A phenylalanine sits on one of the target's helices, with an alanine and a tyrosine a turn further along, and together they offer a binder a hydrophobic patch. The target was a DUF4145 domain-containing protein from Pseudomonadota, possibly just one domain of it, and the binder was a nanobody. Every structure and binding effect you will meet here was computed; none was measured.

The target sequence was: MTAEQRMQIYLSECALHVTVLDEGLAEARVWMPLSADTSIGKEMLRVFDQIAYRFAKLQDSMGEKVLPLILELAQETVPANATFTEKLNRLERIGAIPAADEWKRFRAIRNALAHEYPDDPELRASAINRFLGGAAKLSTLYKFVKAYVAEHFPDVDCKDEQKPGYPTG

The starting nanobody was: EVQLQASGGGLVQPGGSLRLSCAASGIISSLNIMSWYRQAPGKQREVVATIFSLGVTWYQDSVEGRFTISRDMAKNTVYLQMNSLKPEDTAVYFCNAIEKGGGITHYWGQGTQVTVSS

Predicted structure:
């Protein structure tokens, strides 16, 4: 399987997560921003849990599959023992991501997705608001990366063939 | 070689508008991705907006809804329409272009100063 064929598969996998993530974020938007006075009921928790699951899946697919494969497609030589931070810096240098430091913040948000929110209602609201904002930023980063791949590697088929209930014209 | 010429900076009051332009010259047919970056005093340079040749755009969160990037493909010129300007937007603005190819090369323009002040 060529690198271009692998990338097509990986982007399709990410698109499934992004579709559900974006639907969850749209649903959550009516509650945002949360305040200390916000009562967090079962329906809100269900939506936040789905966003968290898709955020983690999208971050895993991008970090383990899509982003390293861009370096291969761009013919960037990366030592076999290069850290992920080193790979992120190279990705930023070639313009594939806007900022390597933004990815590090996604890792911190994911670590907080254990749903162990502070007892303090104000701190809890702040943590959830940061999580939802980070999830929206990861969705936006995916779209940037997909556009970069489409521009730089035209042999990769980046068509959006997904029909998750929102067909396009 | 590609040369980028940015213009349109200036001094404006909060809530005002400016339009930046960046014209590319030289070997221009291979420039696929164009961006605006900005650098405030004492801060790192950051990407503000990007436009791809297929028209896909990307914006930093702090400017989305207020700034609009556009491109004239025939002229290899990118524009940044900046509305509802805030003091936090004060910076030197740089245009950037990425050339398509096996070795990805960035080209940078000279900066143009934008100052948002009462």
């Amino acid at each position: 399987m060529t690198a271009e064929q692998r990338m097509q598969i990986y982007l399709s996998e990410c698109a499934l997560h992004v579709t559900v993530l974006d639907e969850g974020l749209a649903e959550a938007r009516v509650w945002m921003p949360l305040s200390a006075d916000t009562s967090i009921g079962k329906e809100m928790l269900r939506v936040f849990d789905q966003i968290a699951y898709r955020f983690a899946k999208l971050q895993d697919s991008m970090g383990e599959k899509v982003l390293p494969l861009i370096l291969e497609l761009a013919q960037e030589t990366v030592p076999a023992n290069a850290t992920f931070t080193e790979k992120l810096n190279r990705l930023e240098r070639i313009g594939a991501i806007p900022a390597a430091d933004e990815w590090k913040r996604f890792r911190a948000i994911r670590n907080a997705l254990a749903h162990e929110y502070p007892d303090d209602p104000e701190l809890r609201a702040s943590a959830i608001n940061r999580f939802l904002g980070g999830a929206a930023k990861l969705s936006t980063l995916y779209k940037f990366v997909k556009a970069y791949v489409a521009e730089h590697f035209p042999d990769v088929d980046c068509k959006d063939e997904q029909k998750p209930g929102y067909p396009t014209g | 070689e590609v040369q980028l010429q940015a213009s349109g900076g200036g001094l404006v009051q909060p809530g005002g508008s400016l339009r930046l332009s960046c014209a590319a010259s030289g070997i221009i047919s291979s420039l696929n991705i164009m961006s605006w970056y900005r650098q405030a005093p004492g801060k790192q340079r950051e990407v503000v907006a990007t436009i791809f040749s297929l028209g896909v755009t990307w914006y930093q969160d702090s400017v989305e809804g207020r700034f609009t990037i556009s491109r004239d493909m025939a002229k290899n010129t990118v524009y940044l329409q900046m509305n509802s300007l805030k003091p936090e937007d004060t910076a030197v603005y740089f245009c950037n272009a990425i050339e398509k190819g096996g070795g990805i090369t960035h080209y940078w323009g000279q900066g143009t100063q934008v100052t948002v002040s009462s």

Numbering ran straight along each chain, with no antibody scheme. Our phenylalanine was the target's F144, followed by A147, Y148, E151 and H152, and the nanobody covered this stretch mainly with CDR2. A script chose the replacements, making each mutant from the best design so far, which I'll call the parent.

Once W58D was in the sequence, predicted affinity fell steeply. The binder's W58, in CDR2, had rested against the target's P98 and F144, and with aspartate the complex could not be modelled reliably. A small, charged group was presumably a poor substitute for a broad ring on nonpolar surface.

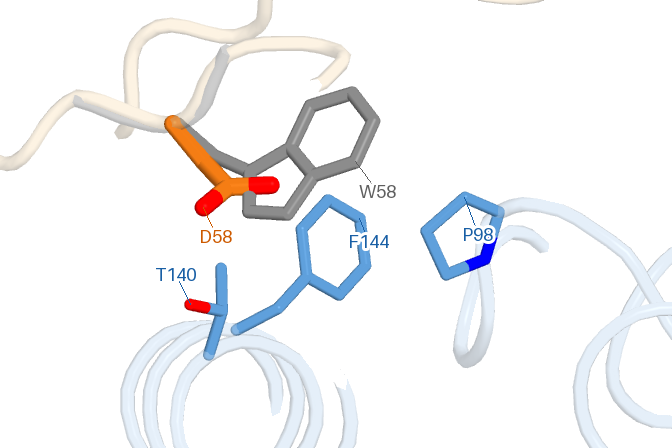
W58D is laid onto the parent's pose near P98, T140 and F144, with the old side chain gray, the new one orange and target residues blue. These views use one predicted model apiece and draw its polar contacts as dashes; only those that persist from model to model count as bonds in the text.

G55L+K100R was predicted to be a large improvement on the parent. In CDR3, K100 had only grazed the target's E151, whereas arginine lay against H152. Position 55, in CDR2, made no lasting contact either way. The pose also shifted: the binder's F52 reached H152 and V56 reached F144, while S53 lost its backbone hydrogen bond to E151. We could not divide the credit from this mutant alone, and the pair became the parent.

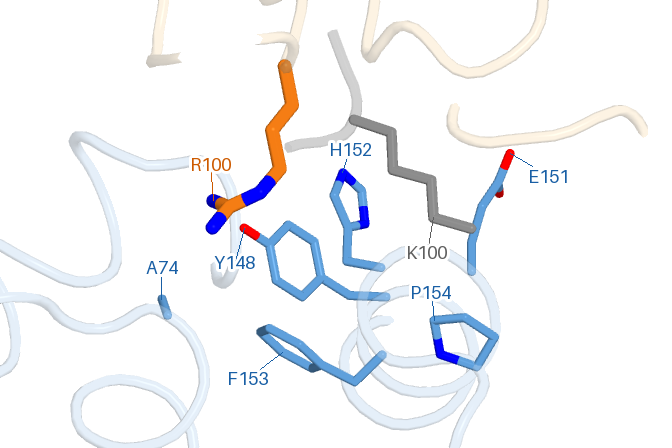
K100R is shown near the target's Y148, E151, H152 and F153.

With L54G+I104V, the binder was likely tighter than the parent. Position 54 in CDR2 stayed clear of the target, and valine in CDR3 packed against the target's I94 just as isoleucine had. The binder's V47 picked up A99, while V56 let go of A147. These contacts did not clearly explain the gain, but both replacements were carried forward.

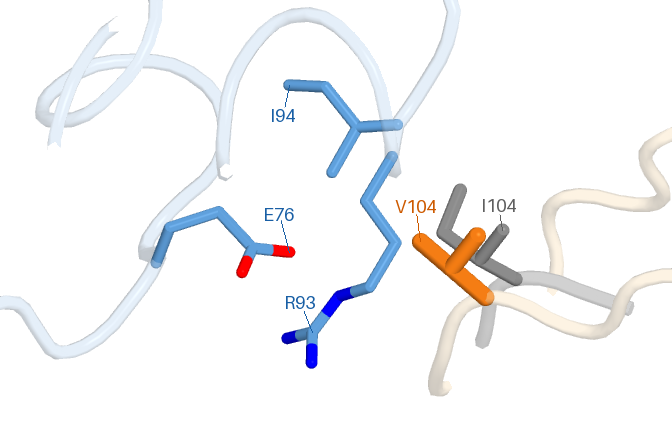
I104V is shown near the target's E76, R93 and I94.

L55G, restoring the original glycine, greatly weakened predicted affinity. Neither residue held on to the target, so the effect was probably indirect. The binder's F52 lost H152, even as S53 and the G54 backbone gained hydrogen bonds to E151. My inference is that leucine helped shape CDR2, and that consecutive glycines left the loop too flexible. L55 stayed.

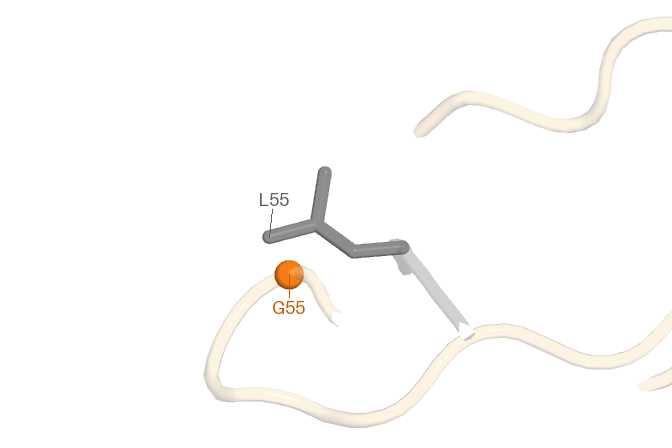
L55G is shown, with no target residue close enough to draw.

The Y59D+I98S mutant showed greatly reduced binding in the model. Y59, in CDR2, had hydrogen-bonded through its backbone to the target's K137, and I98, in CDR3, had brushed R93, I94 and G95. The mutant gave no trustworthy placement. Losing these bulky side chains may have unsettled the nanobody itself, though either replacement could have been responsible.

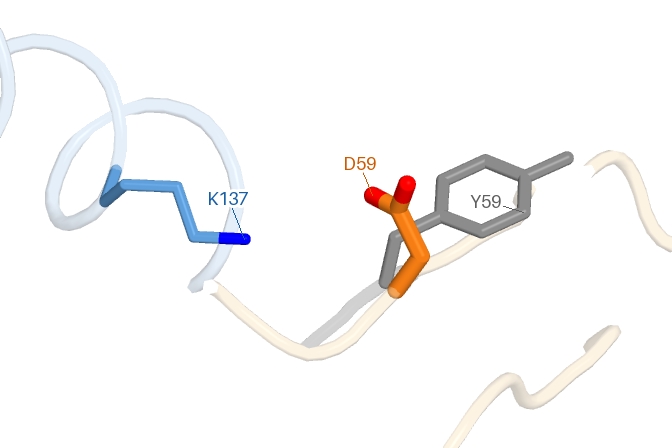
Y59D is laid onto the parent's pose beside the target's K137.

With T50P+Y59N in place, expected affinity was far lower. T50, at the base of CDR2, had leaned on the target's F144, and Y59 had supplied that backbone bond to K137. Again, no dependable pose emerged. Proline could have distorted the strand, but the loss of tyrosine was common to this mutant and the previous one.

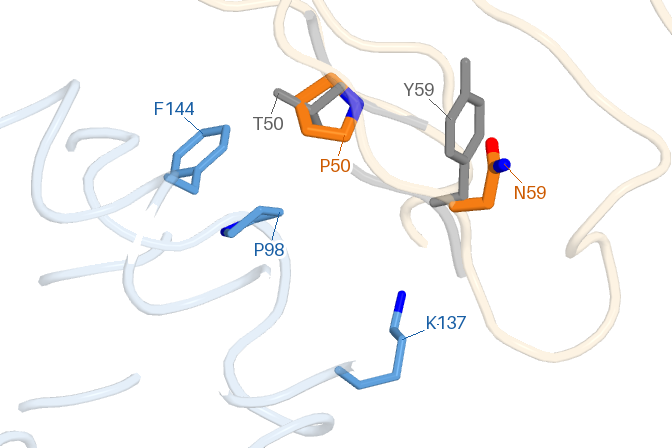
T50P+Y59N is laid onto the parent's pose near the target's P98, K137 and F144.

I33V came out as a predicted step back from the parent. In CDR1, isoleucine had spanned the target's G95 and Y148, while valine only skimmed G95. One carbon less apparently left the side chain short of the tyrosine ring.

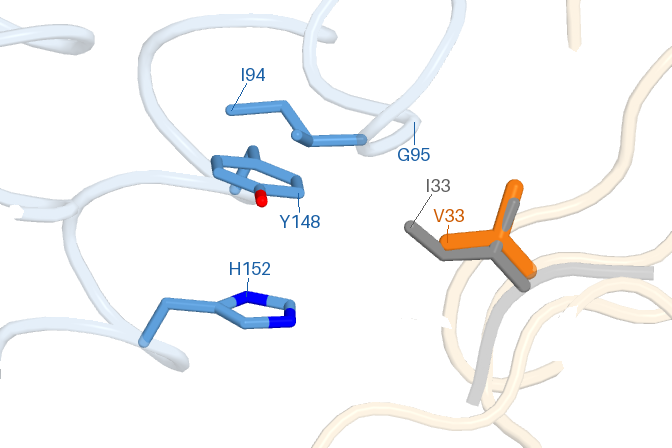
I33V is shown among the target's I94, G95, Y148 and H152.

F52A left the binder likely looser than the parent. This CDR2 phenylalanine had covered the target's F144, A147, Y148, E151 and H152, and alanine kept only F144. The binder's S53 gained a hydrogen bond to E151, which evidently did not make up for the uncovered hydrophobic surface.

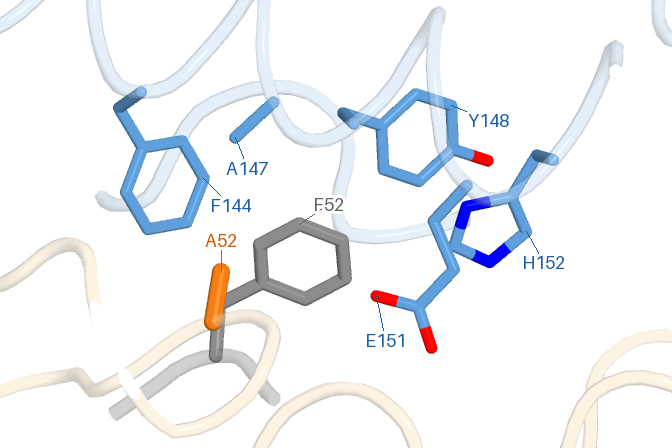
F52A is shown against the target's F144, A147, Y148, E151 and H152.

F52L improved predicted affinity. Leucine gave up the ring's contacts with the target's E151 and H152 but held F144, A147 and Y148. Around it, the binder's I33 reached H152, V56 regained A147, and S53 hydrogen-bonded to E151. Set this beside alanine and the site seemed to prefer a middle size, enough to cover the patch while leaving the neighbours room. This mutant became the parent.

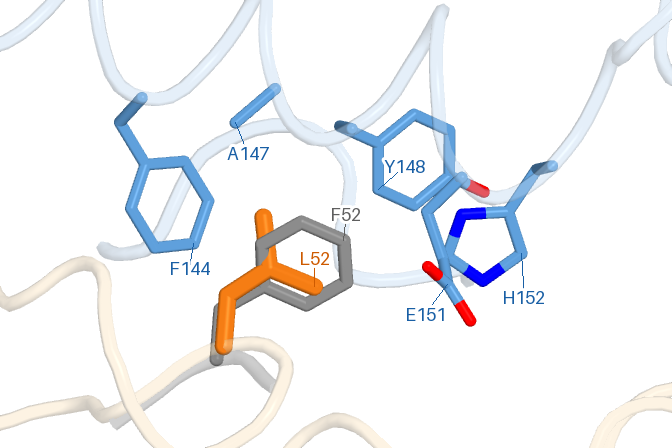
F52L is shown against the target's F144, A147, Y148, E151 and H152.

W58D, made on this newer parent, showed far weaker modelled binding. By now the tryptophan packed against the target's P98, A99, E102 and F144, and hydrogen-bonded to E102. Aspartate again yielded no reliable pose. It would have removed that packing and, plausibly, put a negative charge near the glutamate.

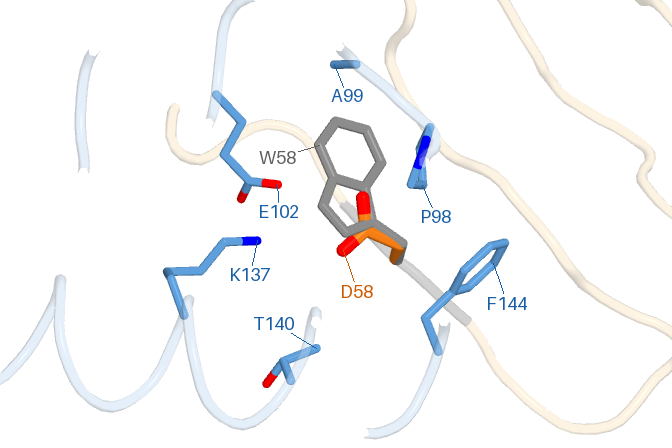
W58D is laid onto the parent's pose near the target's P98, A99, E102 and F144.

Once H106I was introduced, computed affinity was lower. This CDR3 histidine had hydrogen-bonded to the backbone of the target's R93, which an isoleucine side chain cannot do, and only a glancing contact remained. The binder's I33 also lost H152, and W58 lost F144, suggesting that the bond helped seat the wider interface.

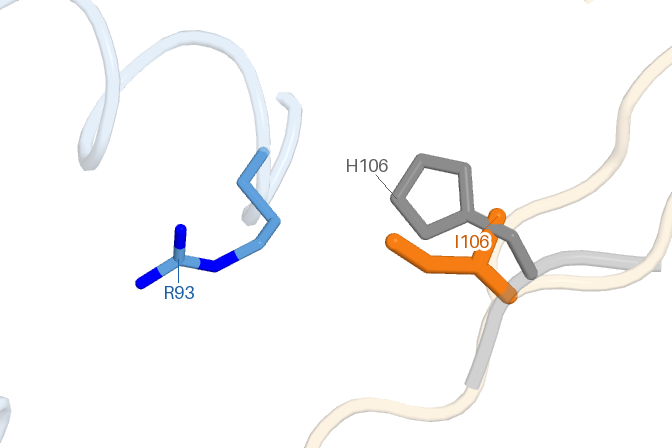
H106I is shown beside the target's R93.

T57L was a large predicted regression. The CDR2 threonine had only just reached the target's T140, yet with leucine there was no credible pose. So faint a contact did not explain the result; perhaps the branched threonine supported the strand leading into W58.

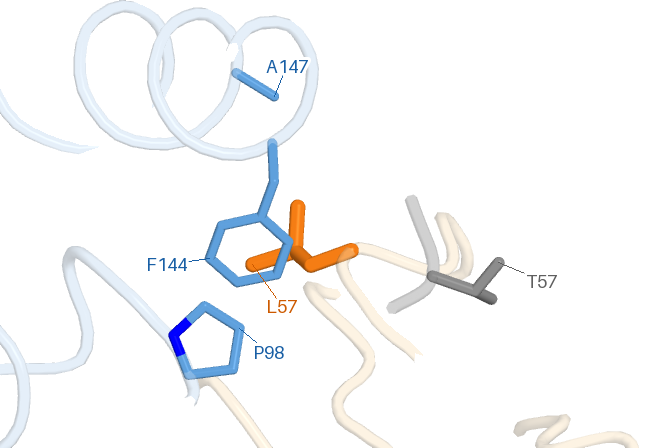
T57L is laid onto the parent's pose near the target's P98, F144 and A147.

For T50N+R100K, the prediction was a looser binder than the parent. Asparagine kept threonine's packing against the target's P98 and F144. Arginine had lightly touched A74, I94, Y148 and H152, whereas lysine grazed E151 and H152, and the binder's I33 lost H152. Either a more polar group on the patch or a shorter reach from CDR3 might account for it.

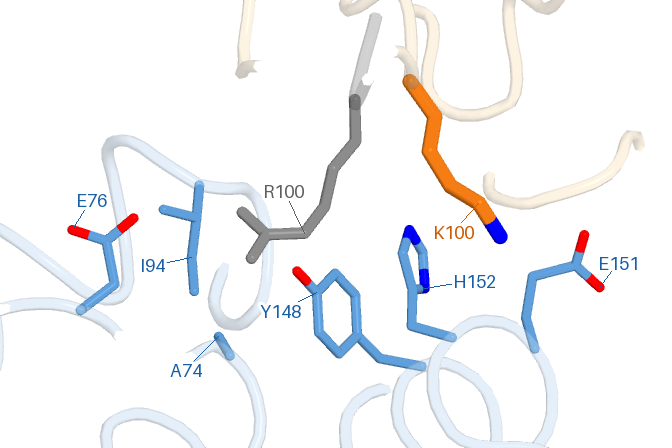
R100K is shown near the target's A74, I94, Y148, E151 and H152.

N32L+S53T left predicted affinity about where it was. In CDR1, leucine gave up asparagine's hydrogen bond to the target's H152, while in CDR2 threonine bonded to E151 through its backbone, replacing serine's side-chain bond. The binder's G54, I98 and R100 gained contacts with E151, I94 and F153, respectively, which may have offset the loss. The parent was kept.

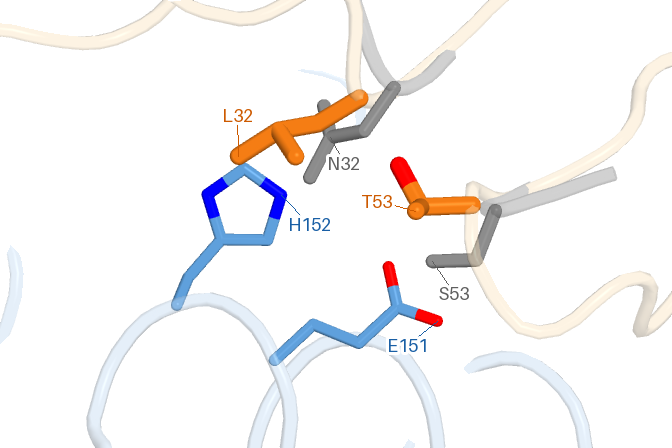
N32L+S53T is shown near the target's E151 and H152.

The V56S mutant showed essentially unchanged binding in the model. Valine in CDR2 had packed against the target's F144 and A147, and serine hardly met them. The binder's L52 and G54 picked up E151, while D61 lost a salt bridge to R105 and packed against K137. This edge of the patch seemed forgiving, but without a gain the parent stood.

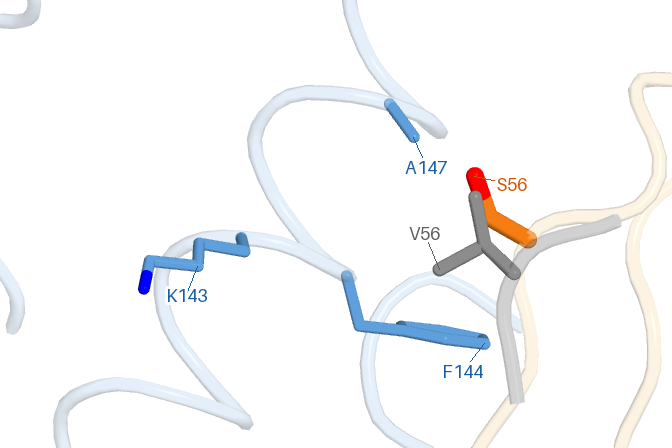
V56S is shown near the target's K143, F144 and A147.

With N32D+R100F, expected affinity dropped sharply. The parent had offered N32's hydrogen bond to the target's H152 and R100's light contacts nearby; the mutant could not be placed with confidence. Aspartate may have been repelled by the target's E151, or phenylalanine may have fitted poorly, and we could not separate the two.

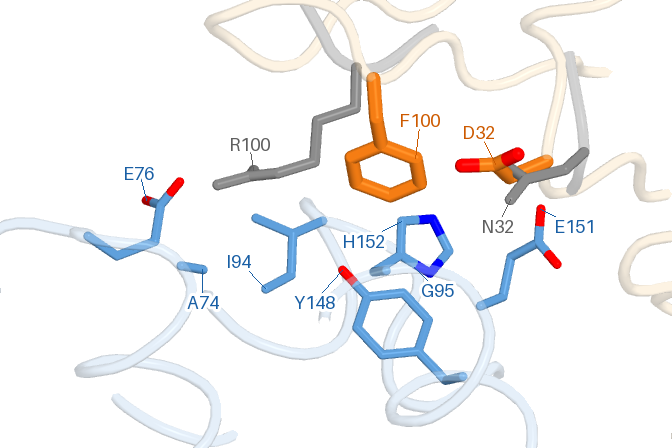
N32D+R100F is laid onto the parent's pose near the target's I94, Y148, E151 and H152.

The best design therefore carried F52L+L54G+G55L+K100R+I104V. It was predicted to bind far better than the start, with a confidently modelled interface.

Its sequence was: EVQLQASGGGLVQPGGSLRLSCAASGIISSLNIMSWYRQAPGKQREVVATILSGLVTWYQDSVEGRFTISRDMAKNTVYLQMNSLKPEDTAVYFCNAIERGGGVTHYWGQGTQVTVSS

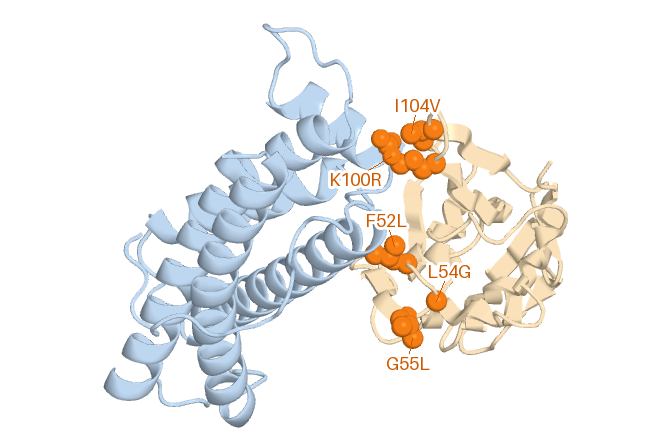
The final complex is shown with the target pale blue, the binder pale orange and side chains differing from the start as orange spheres.

So what did this target want? The predictions favored hydrophobic cover for its P98, F144, A147 and Y148: the binder's tryptophan at 58, a medium-sized leucine at 52, and isoleucine's reach at 33. They favored histidine at 106 for bonding to the target's R93 backbone, and leucine at 55 and threonine at 57, probably for the shape of CDR2. The binder's T50, Y59 and R100 looked worth keeping, although they were only ever changed in pairs. At the rim, the binder's D61 and E64 formed salt bridges with the target's K137, and D61 with R105, but neither was varied. There was latitude at binder position 56, and at 32 and 53 together. The predictions argued against aspartate at 58, glycine at 55, shrinking 33, cutting 52 down to alanine, and trading hydrophobic cover for an extra hydrogen bond to the target's E151.